# Nanobody variants against ribosomal protein uL11

The nanobody covers a surface of uL11 made mostly of helices and loops, where hydrophobic patches lie among charged side chains. The target is a protein of the large ribosomal subunit, here from the Terrabacteria group.

Target sequence: MAKNKVTRVVKLQVRAGEASPATVGKDLGPLGINLMDFCRRYNAETEGRRGFVVPAEITVYEDRSFDLVTKMPTTASLLRHAAGLQAGSPRPGHQDAGSITREALREVARTKMPDLNTTDLAQAEKIIAGTARSMGLVIKD

Starting nanobody: QLQLVESGGGLVQAGGSMRLSCAASRNIGLPEYGWHRQAPGKQRELVAKILFASPTYADSVKGRFTISRDNTKNTVYLQMNSLKVEDTAVYYCAAKDLRTNKEYWGQGTQVTVSS

The predicted pose of the binder on its target:
Amino acid sequence: MAKNKVTRVVKLQVRAGEASPATVGKDLGPLGINLMDFCRRYNAETEGRRGFVVPAEITVYEDRSFDLVTKMPTTASLLRHAAGLQAGSPRPGHQDAGSITREALREVARTKMPDLNTTDLAQAEKIIAGTARSMGLVIKD
Amino acid sequence: QLQLVESGGGLVQAGGSMRLSCAASRNIGLPEYGWHRQAPGKQRELVAKILFASPTYADSVKGRFTISRDNTKNTVYLQMNSLKVEDTAVYYCAAKDLRTNKEYWGQGTQVTVSS
């Protein structure tokens, strides 16, 4: 496992199952890693999470090999899913004009708590509610 | 490590209703719960899945089946109405932790719909 010295750690948001040289080449090409290998591994690991934006953390080593870790889906993509919106389809003149139930919002908050700087569910709900409102979602009971 | 236990299956006449339950032994990170079924000689197929309050259904069951969750009991339900002989299968509860991409499966419960 410990291959050699780490030269960079890069984080990139990618739609699950949809990595390709066209979509990630600008961000990863300069690192000198094997882009096709990255895309194959990312897509294989995230195929079950299609519809979400799943961040990748790439650790690059001196020999241009890399390790890949996929992370929790972004809060925005979790909220879009919980509201029944189609992923990756923002429309001009229409923000995320959907709605999300308070219960679904709580579930997202509970899920994201390890990534939030709080141990209080009520505080987590306020943070997630803020994100939902900034996306244009209406919170309903 | 997560255990899923199905209950509620059995024999029912066509046109009838049945409710399946799936108890999860603990919470998992980002759980997408689902019900799958496998009829004799056929491949396992998705019936319904739910993440938060957003269910998805197979076309063959839309309007007849309803998936739901009780977060306080770590329990997922499948309400099956207007049952058809074609719904006869072993029904499996599944959970996928979308944080880790790990999948968990129950042992299945038989649903038999007689004409």

All structures and binding outcomes here are computational estimates, and none has been measured. Numbering is sequential along each chain and follows no antibody scheme. Each round mutates the best design so far, called the reference, and is compared with it. The first reference is the starting nanobody, which the model cannot place on the target with confidence.

## CDR2 and CDR3 at the target helices

Round 1 changes S to N at position 54 in CDR2 and D to P at position 97 in CDR3. Predicted affinity increases, and this variant becomes the reference. A defined pose appears, with binder N54 hydrogen bonding to the backbone of target H81 and A82 and binder P97 grazing target M72. The amide may reach farther than serine can, and proline may stiffen CDR3, but their effects cannot be separated.

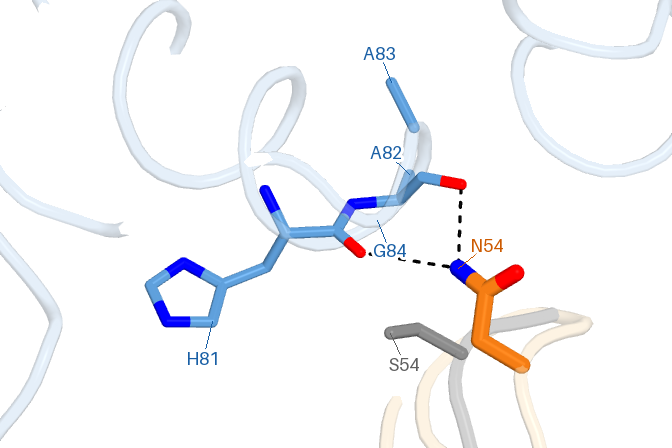
S to N at position 54, with the old side chain gray, the new one orange, and target H81, A82, A83 and G84 blue. The close-ups each come from a single predicted structure, whose polar contacts are dashed; the description keeps to bonds found in a majority of the models.

Round 2 combines F to Q at position 52, N to I at position 54 and R to V at position 99. The variant underperforms badly in silico and has no reliable pose. In the reference, binder F52 rests against target L78, A82, E107 and V108, while binder R99 forms a salt bridge with target D115. The mutations remove that ring, that charge and the N54 amide, any of which could matter.

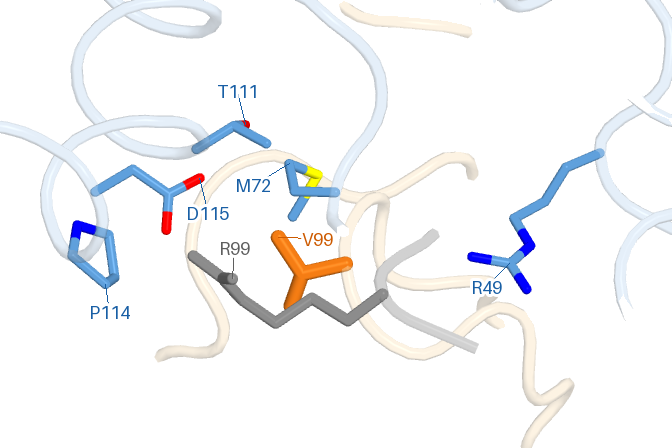
R to V at position 99, overlaid on the reference pose, with target R49, M72, P114 and D115.

## CDR1 and CDR3 across the site

Round 3 tries L to K at position 30 and N to H at position 101. By the model, binding is far less likely. Binder L30 only brushes target E107 in the reference, whereas binder N101 hydrogen bonds to the backbone of target A44, E45 and G48. Histidine may fit that backbone poorly, though the variant gives no trustworthy pose to check.

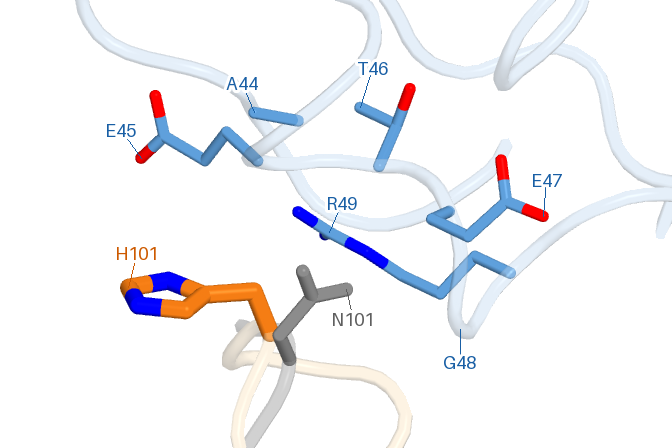
N to H at position 101, beside target A44 through R49.

Round 4 makes three mutations: G to I at position 29, P to N at position 31 and L to E at position 98. Predicted affinity drops sharply, and the placement becomes uncertain. In the reference, binder P31 lies against target T111, and binder L98 against target F52 and P73. A carboxylate probably suits that nonpolar patch poorly, and replacing glycine and proline could also reshape CDR1.

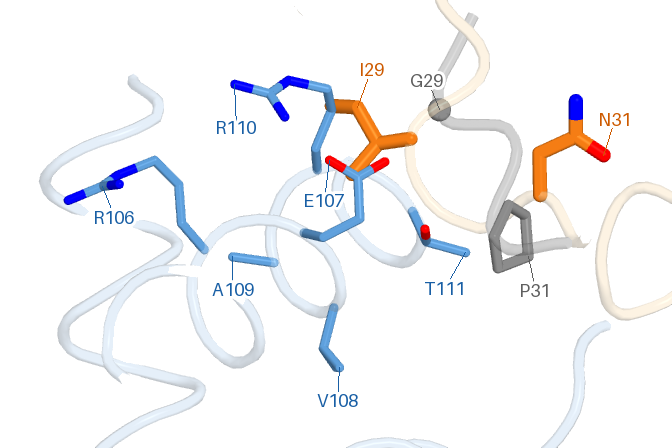
G to I at position 29 and P to N at position 31, overlaid on the reference pose, with target R106 through T111.

Round 5 changes G to P at position 29, P to N at position 97 and R to Y at position 99. It underperforms the reference by a wide margin in silico, with no dependable pose. Tyrosine cannot replace arginine's salt bridge to target D115. The other two positions make only light contact in the reference, but adding or removing proline may alter their loops.

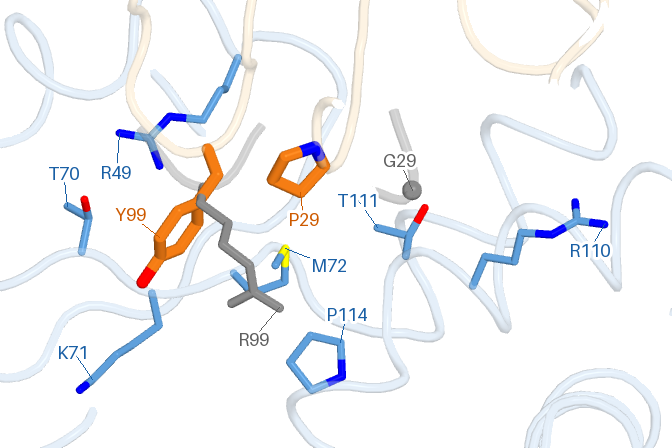
R to Y at position 99 and G to P at position 29, with target R49, M72, R110, T111 and P114.

## CDR2 and its neighbouring loops

Round 6 brings G to A at position 29, A to V at position 53 and K to R at position 96. Predicted affinity increases greatly, and all three enter the reference. Binder A53 has no steady contact, but the larger V53 reaches target E103 and A104. Binder A29 settles against target R110, and binder R96 keeps lysine's hydrogen bond to the backbone of target G48. Added packing plausibly helps, although no mutation is tested alone.

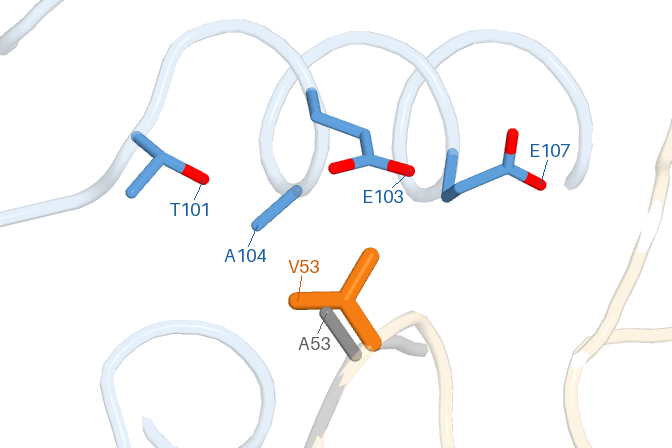
A to V at position 53, with target T101, E103, A104 and E107.

Round 7 tests F to L at position 52, T to G at position 100 and N to G at position 101. The model finds this variant much less likely to bind. Binder L52 keeps target A82 and V108 and gains H81, but loses L78 and E107. Binder G100, like threonine, skims target R49, while binder G101 loses asparagine's hydrogen bonds. Packing also shifts elsewhere in CDR1 and CDR2, suggesting that the smaller side chains unsettle the wider interface.

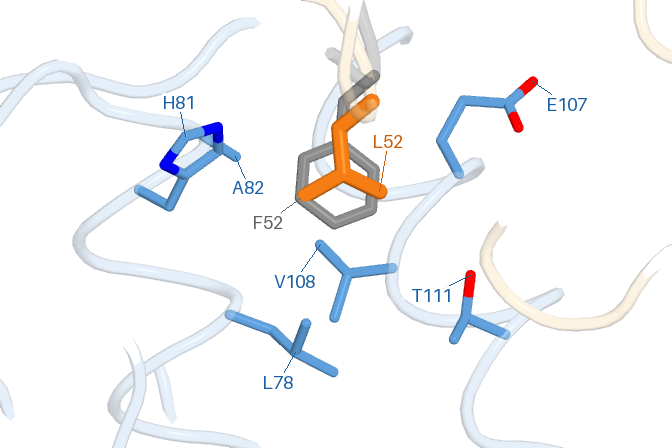
F to L at position 52, among target L78, H81, A82, E107 and V108.

Round 8 changes L to Q at position 51, F to M at position 52 and V to H at position 53. Predicted affinity decreases steeply, and no convincing pose remains. In the reference, binder L51 contacts target F52 and H81, beginning a run of hydrophobic CDR2 residues. Making that run more polar and removing its ring probably spoils the fit.

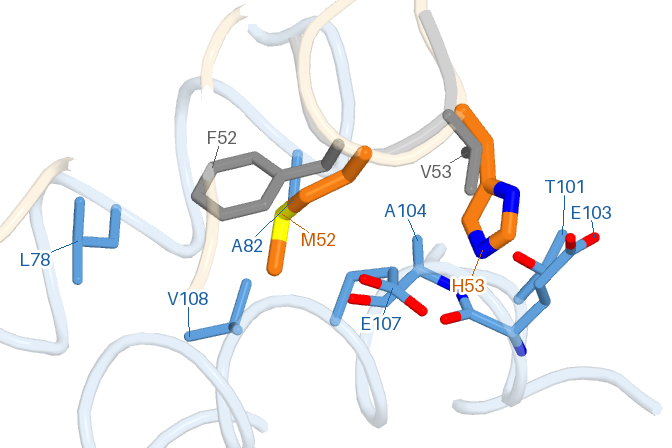
F to M at position 52 and V to H at position 53, overlaid on the reference pose, with target L78, A82, E103, A104 and V108.

Round 9 introduces L to Y at position 51, F to W at position 52 and R to K at position 99. In silico it heavily underperforms, and the model cannot settle on a placement. The larger rings may crowd the surface around target L78 and H81. Lysine keeps the positive charge but may not meet target D115 as arginine does.

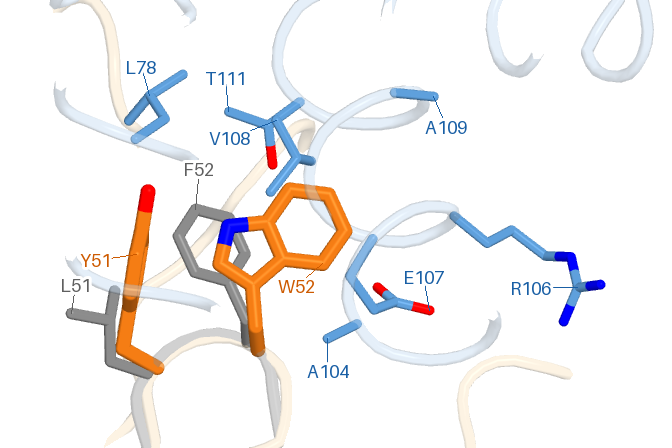
F to W at position 52 and L to Y at position 51, overlaid on the reference pose, with target L78, E107, V108 and T111.

Round 10 combines P to L at position 31, F to R at position 52 and R to E at position 99. Modelled binding becomes far less likely, and the nanobody adopts a different pose. Binder R52 leaves phenylalanine's site for target G51, F52 and H81. Binder E99 touches target T111 without the old salt bridge, and binder L31 loses proline's contact with target T111. Charge at a hydrophobic site and repulsion from target D115 could both disfavor the earlier pose.

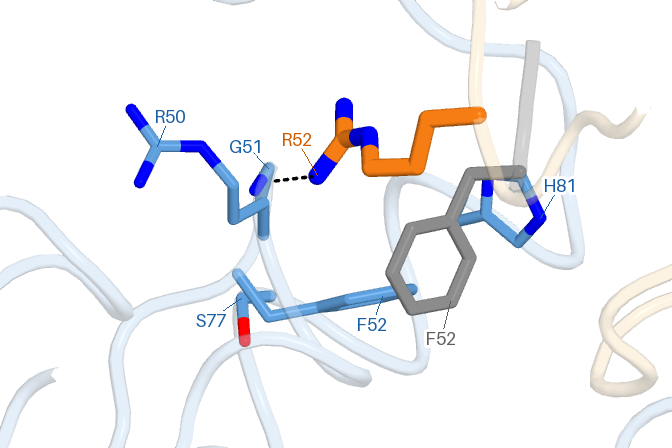
F to R at position 52, with the old binder overlaid on the new pose, near target G51, F52 and H81.

## Target backbone and nearby side chains

Round 11 pairs A to S at position 29 with N to Y at position 101. Predicted affinity decreases. Binder S29 trades packing on target R110 for a hydrogen bond to E107, and binder R99 gains contact with target P114. Binder Y101 still touches target E45 but lacks asparagine's bonds to the backbone, a loss that may outweigh those gains.

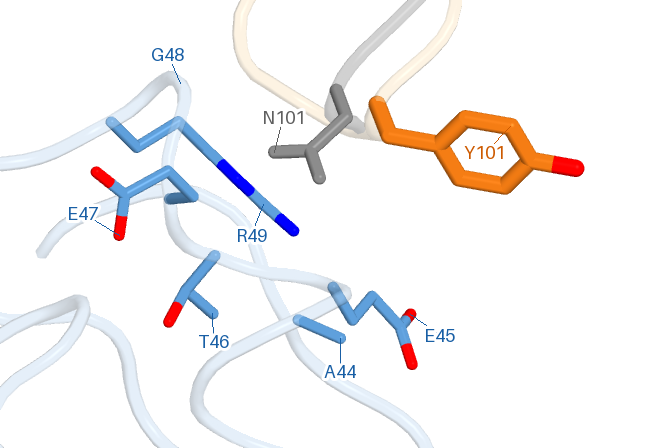
N to Y at position 101, beside target A44 through R49.

Round 12 changes L to M at position 98 and R to L at position 99. The pair strongly underperforms in silico. Binder M98 still lies against target F52 and P73, and binder L99 against target M72. However, the hydrogen bonds from their backbones to target R49 disappear, along with the salt bridge to D115. Packing alone seems insufficient here.

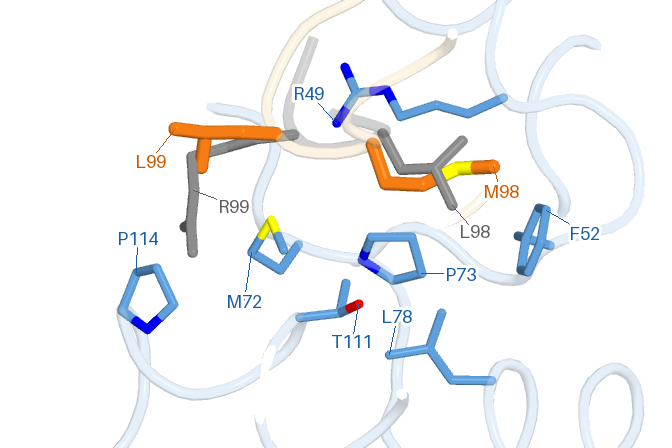
L to M at position 98 and R to L at position 99, with target R49, F52, M72 and P73.

Round 13 tries L to T at position 51, F to M at position 52 and N to D at position 101. The variant is far less likely to bind by the model, and its pose is unresolved. CDR2 gives up hydrophobic bulk that covers target F52, L78 and V108. Aspartate resembles asparagine in shape, but its side chain cannot donate hydrogen bonds to backbone carbonyls and may be repelled by target E45.

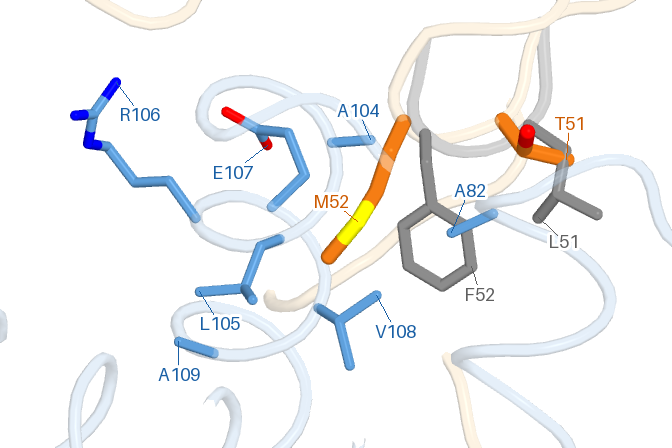
F to M at position 52 and L to T at position 51, overlaid on the reference pose, with target A82, A104, E107 and V108.

Round 14 pairs R to W at position 99 with N to S at position 101. A large decrease in predicted affinity follows. Binder W99 retains contact with target M72 but loses the bonds to R49 and D115. Binder S101 still bonds to the backbone of target E45, yet appears too short to reach A44 and G48 as well.

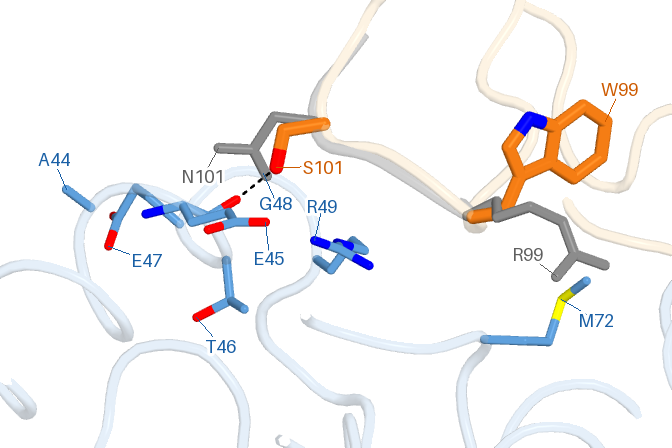
N to S at position 101 and R to W at position 99, with target A44 through R49 and M72.

Round 15 changes A to G at position 29 and L to I at position 30. The variant outperforms the reference in silico and replaces it. Binder G29 exchanges alanine's packing on target R110 for a hydrogen bond from its own backbone to target T111. Binder I30 lightly touches that threonine, where leucine has no steady contact. Binder R99 also gains a bond to the backbone of target T111 and contact with P114, so a CDR1 adjustment may help seat CDR3.

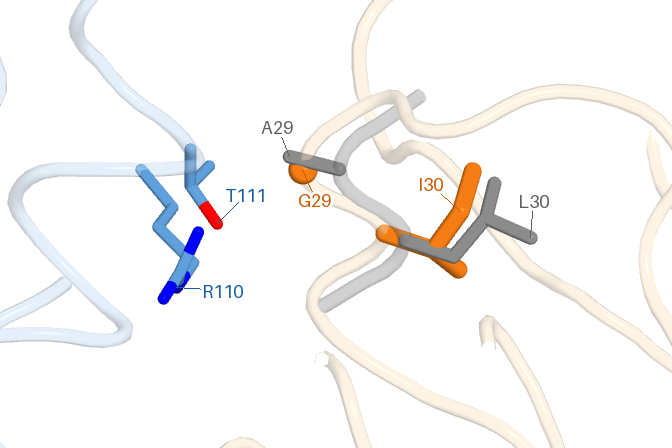
A to G at position 29 and L to I at position 30, with target R110 and T111.

## The whole interface

The round 15 design ranks best overall, far above the start, and has a confident predicted interface. It differs from the start by carrying I30, V53, N54, R96 and P97.

Final nanobody: QLQLVESGGGLVQAGGSMRLSCAASRNIGIPEYGWHRQAPGKQRELVAKILFVNPTYADSVKGRFTISRDNTKNTVYLQMNSLKVEDTAVYYCAARPLRTNKEYWGQGTQVTVSS

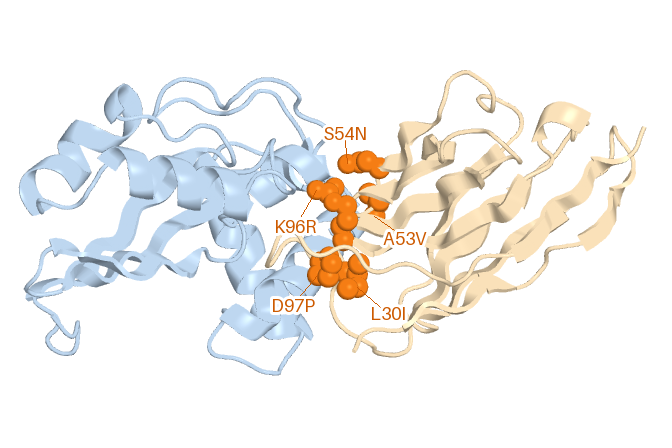
The final complex, with the target pale blue, the binder pale orange, and side chains that differ from the start as orange spheres.

The predictions favor a hydrophobic CDR2: binder L51 against target F52 and H81, binder F52 against target L78, A82 and V108, and binder V53 against target E103 and A104. Beside them, the amide of binder N54 bonds to the target backbone. In CDR1, they favor binder G29, I30 and P31 near target T111.

In CDR3, they favor binder R96 bonding to target G48, a nonpolar L98 over target F52 and P73, a positive R99 paired with target D115, and the N101 amide against the backbone of target A44, E45 and G48.

Every variant that replaces binder F52, R99 or N101 ranks lower, even with a similar side chain. Because mutations always come in groups, each residue's importance remains an inference. Within that limit, the predictions argue against polar or oversized residues in the CDR2 hydrophobic patch, acidic residues at binder positions 98, 99 and 101, and giving up CDR3 hydrogen bonds for packing alone.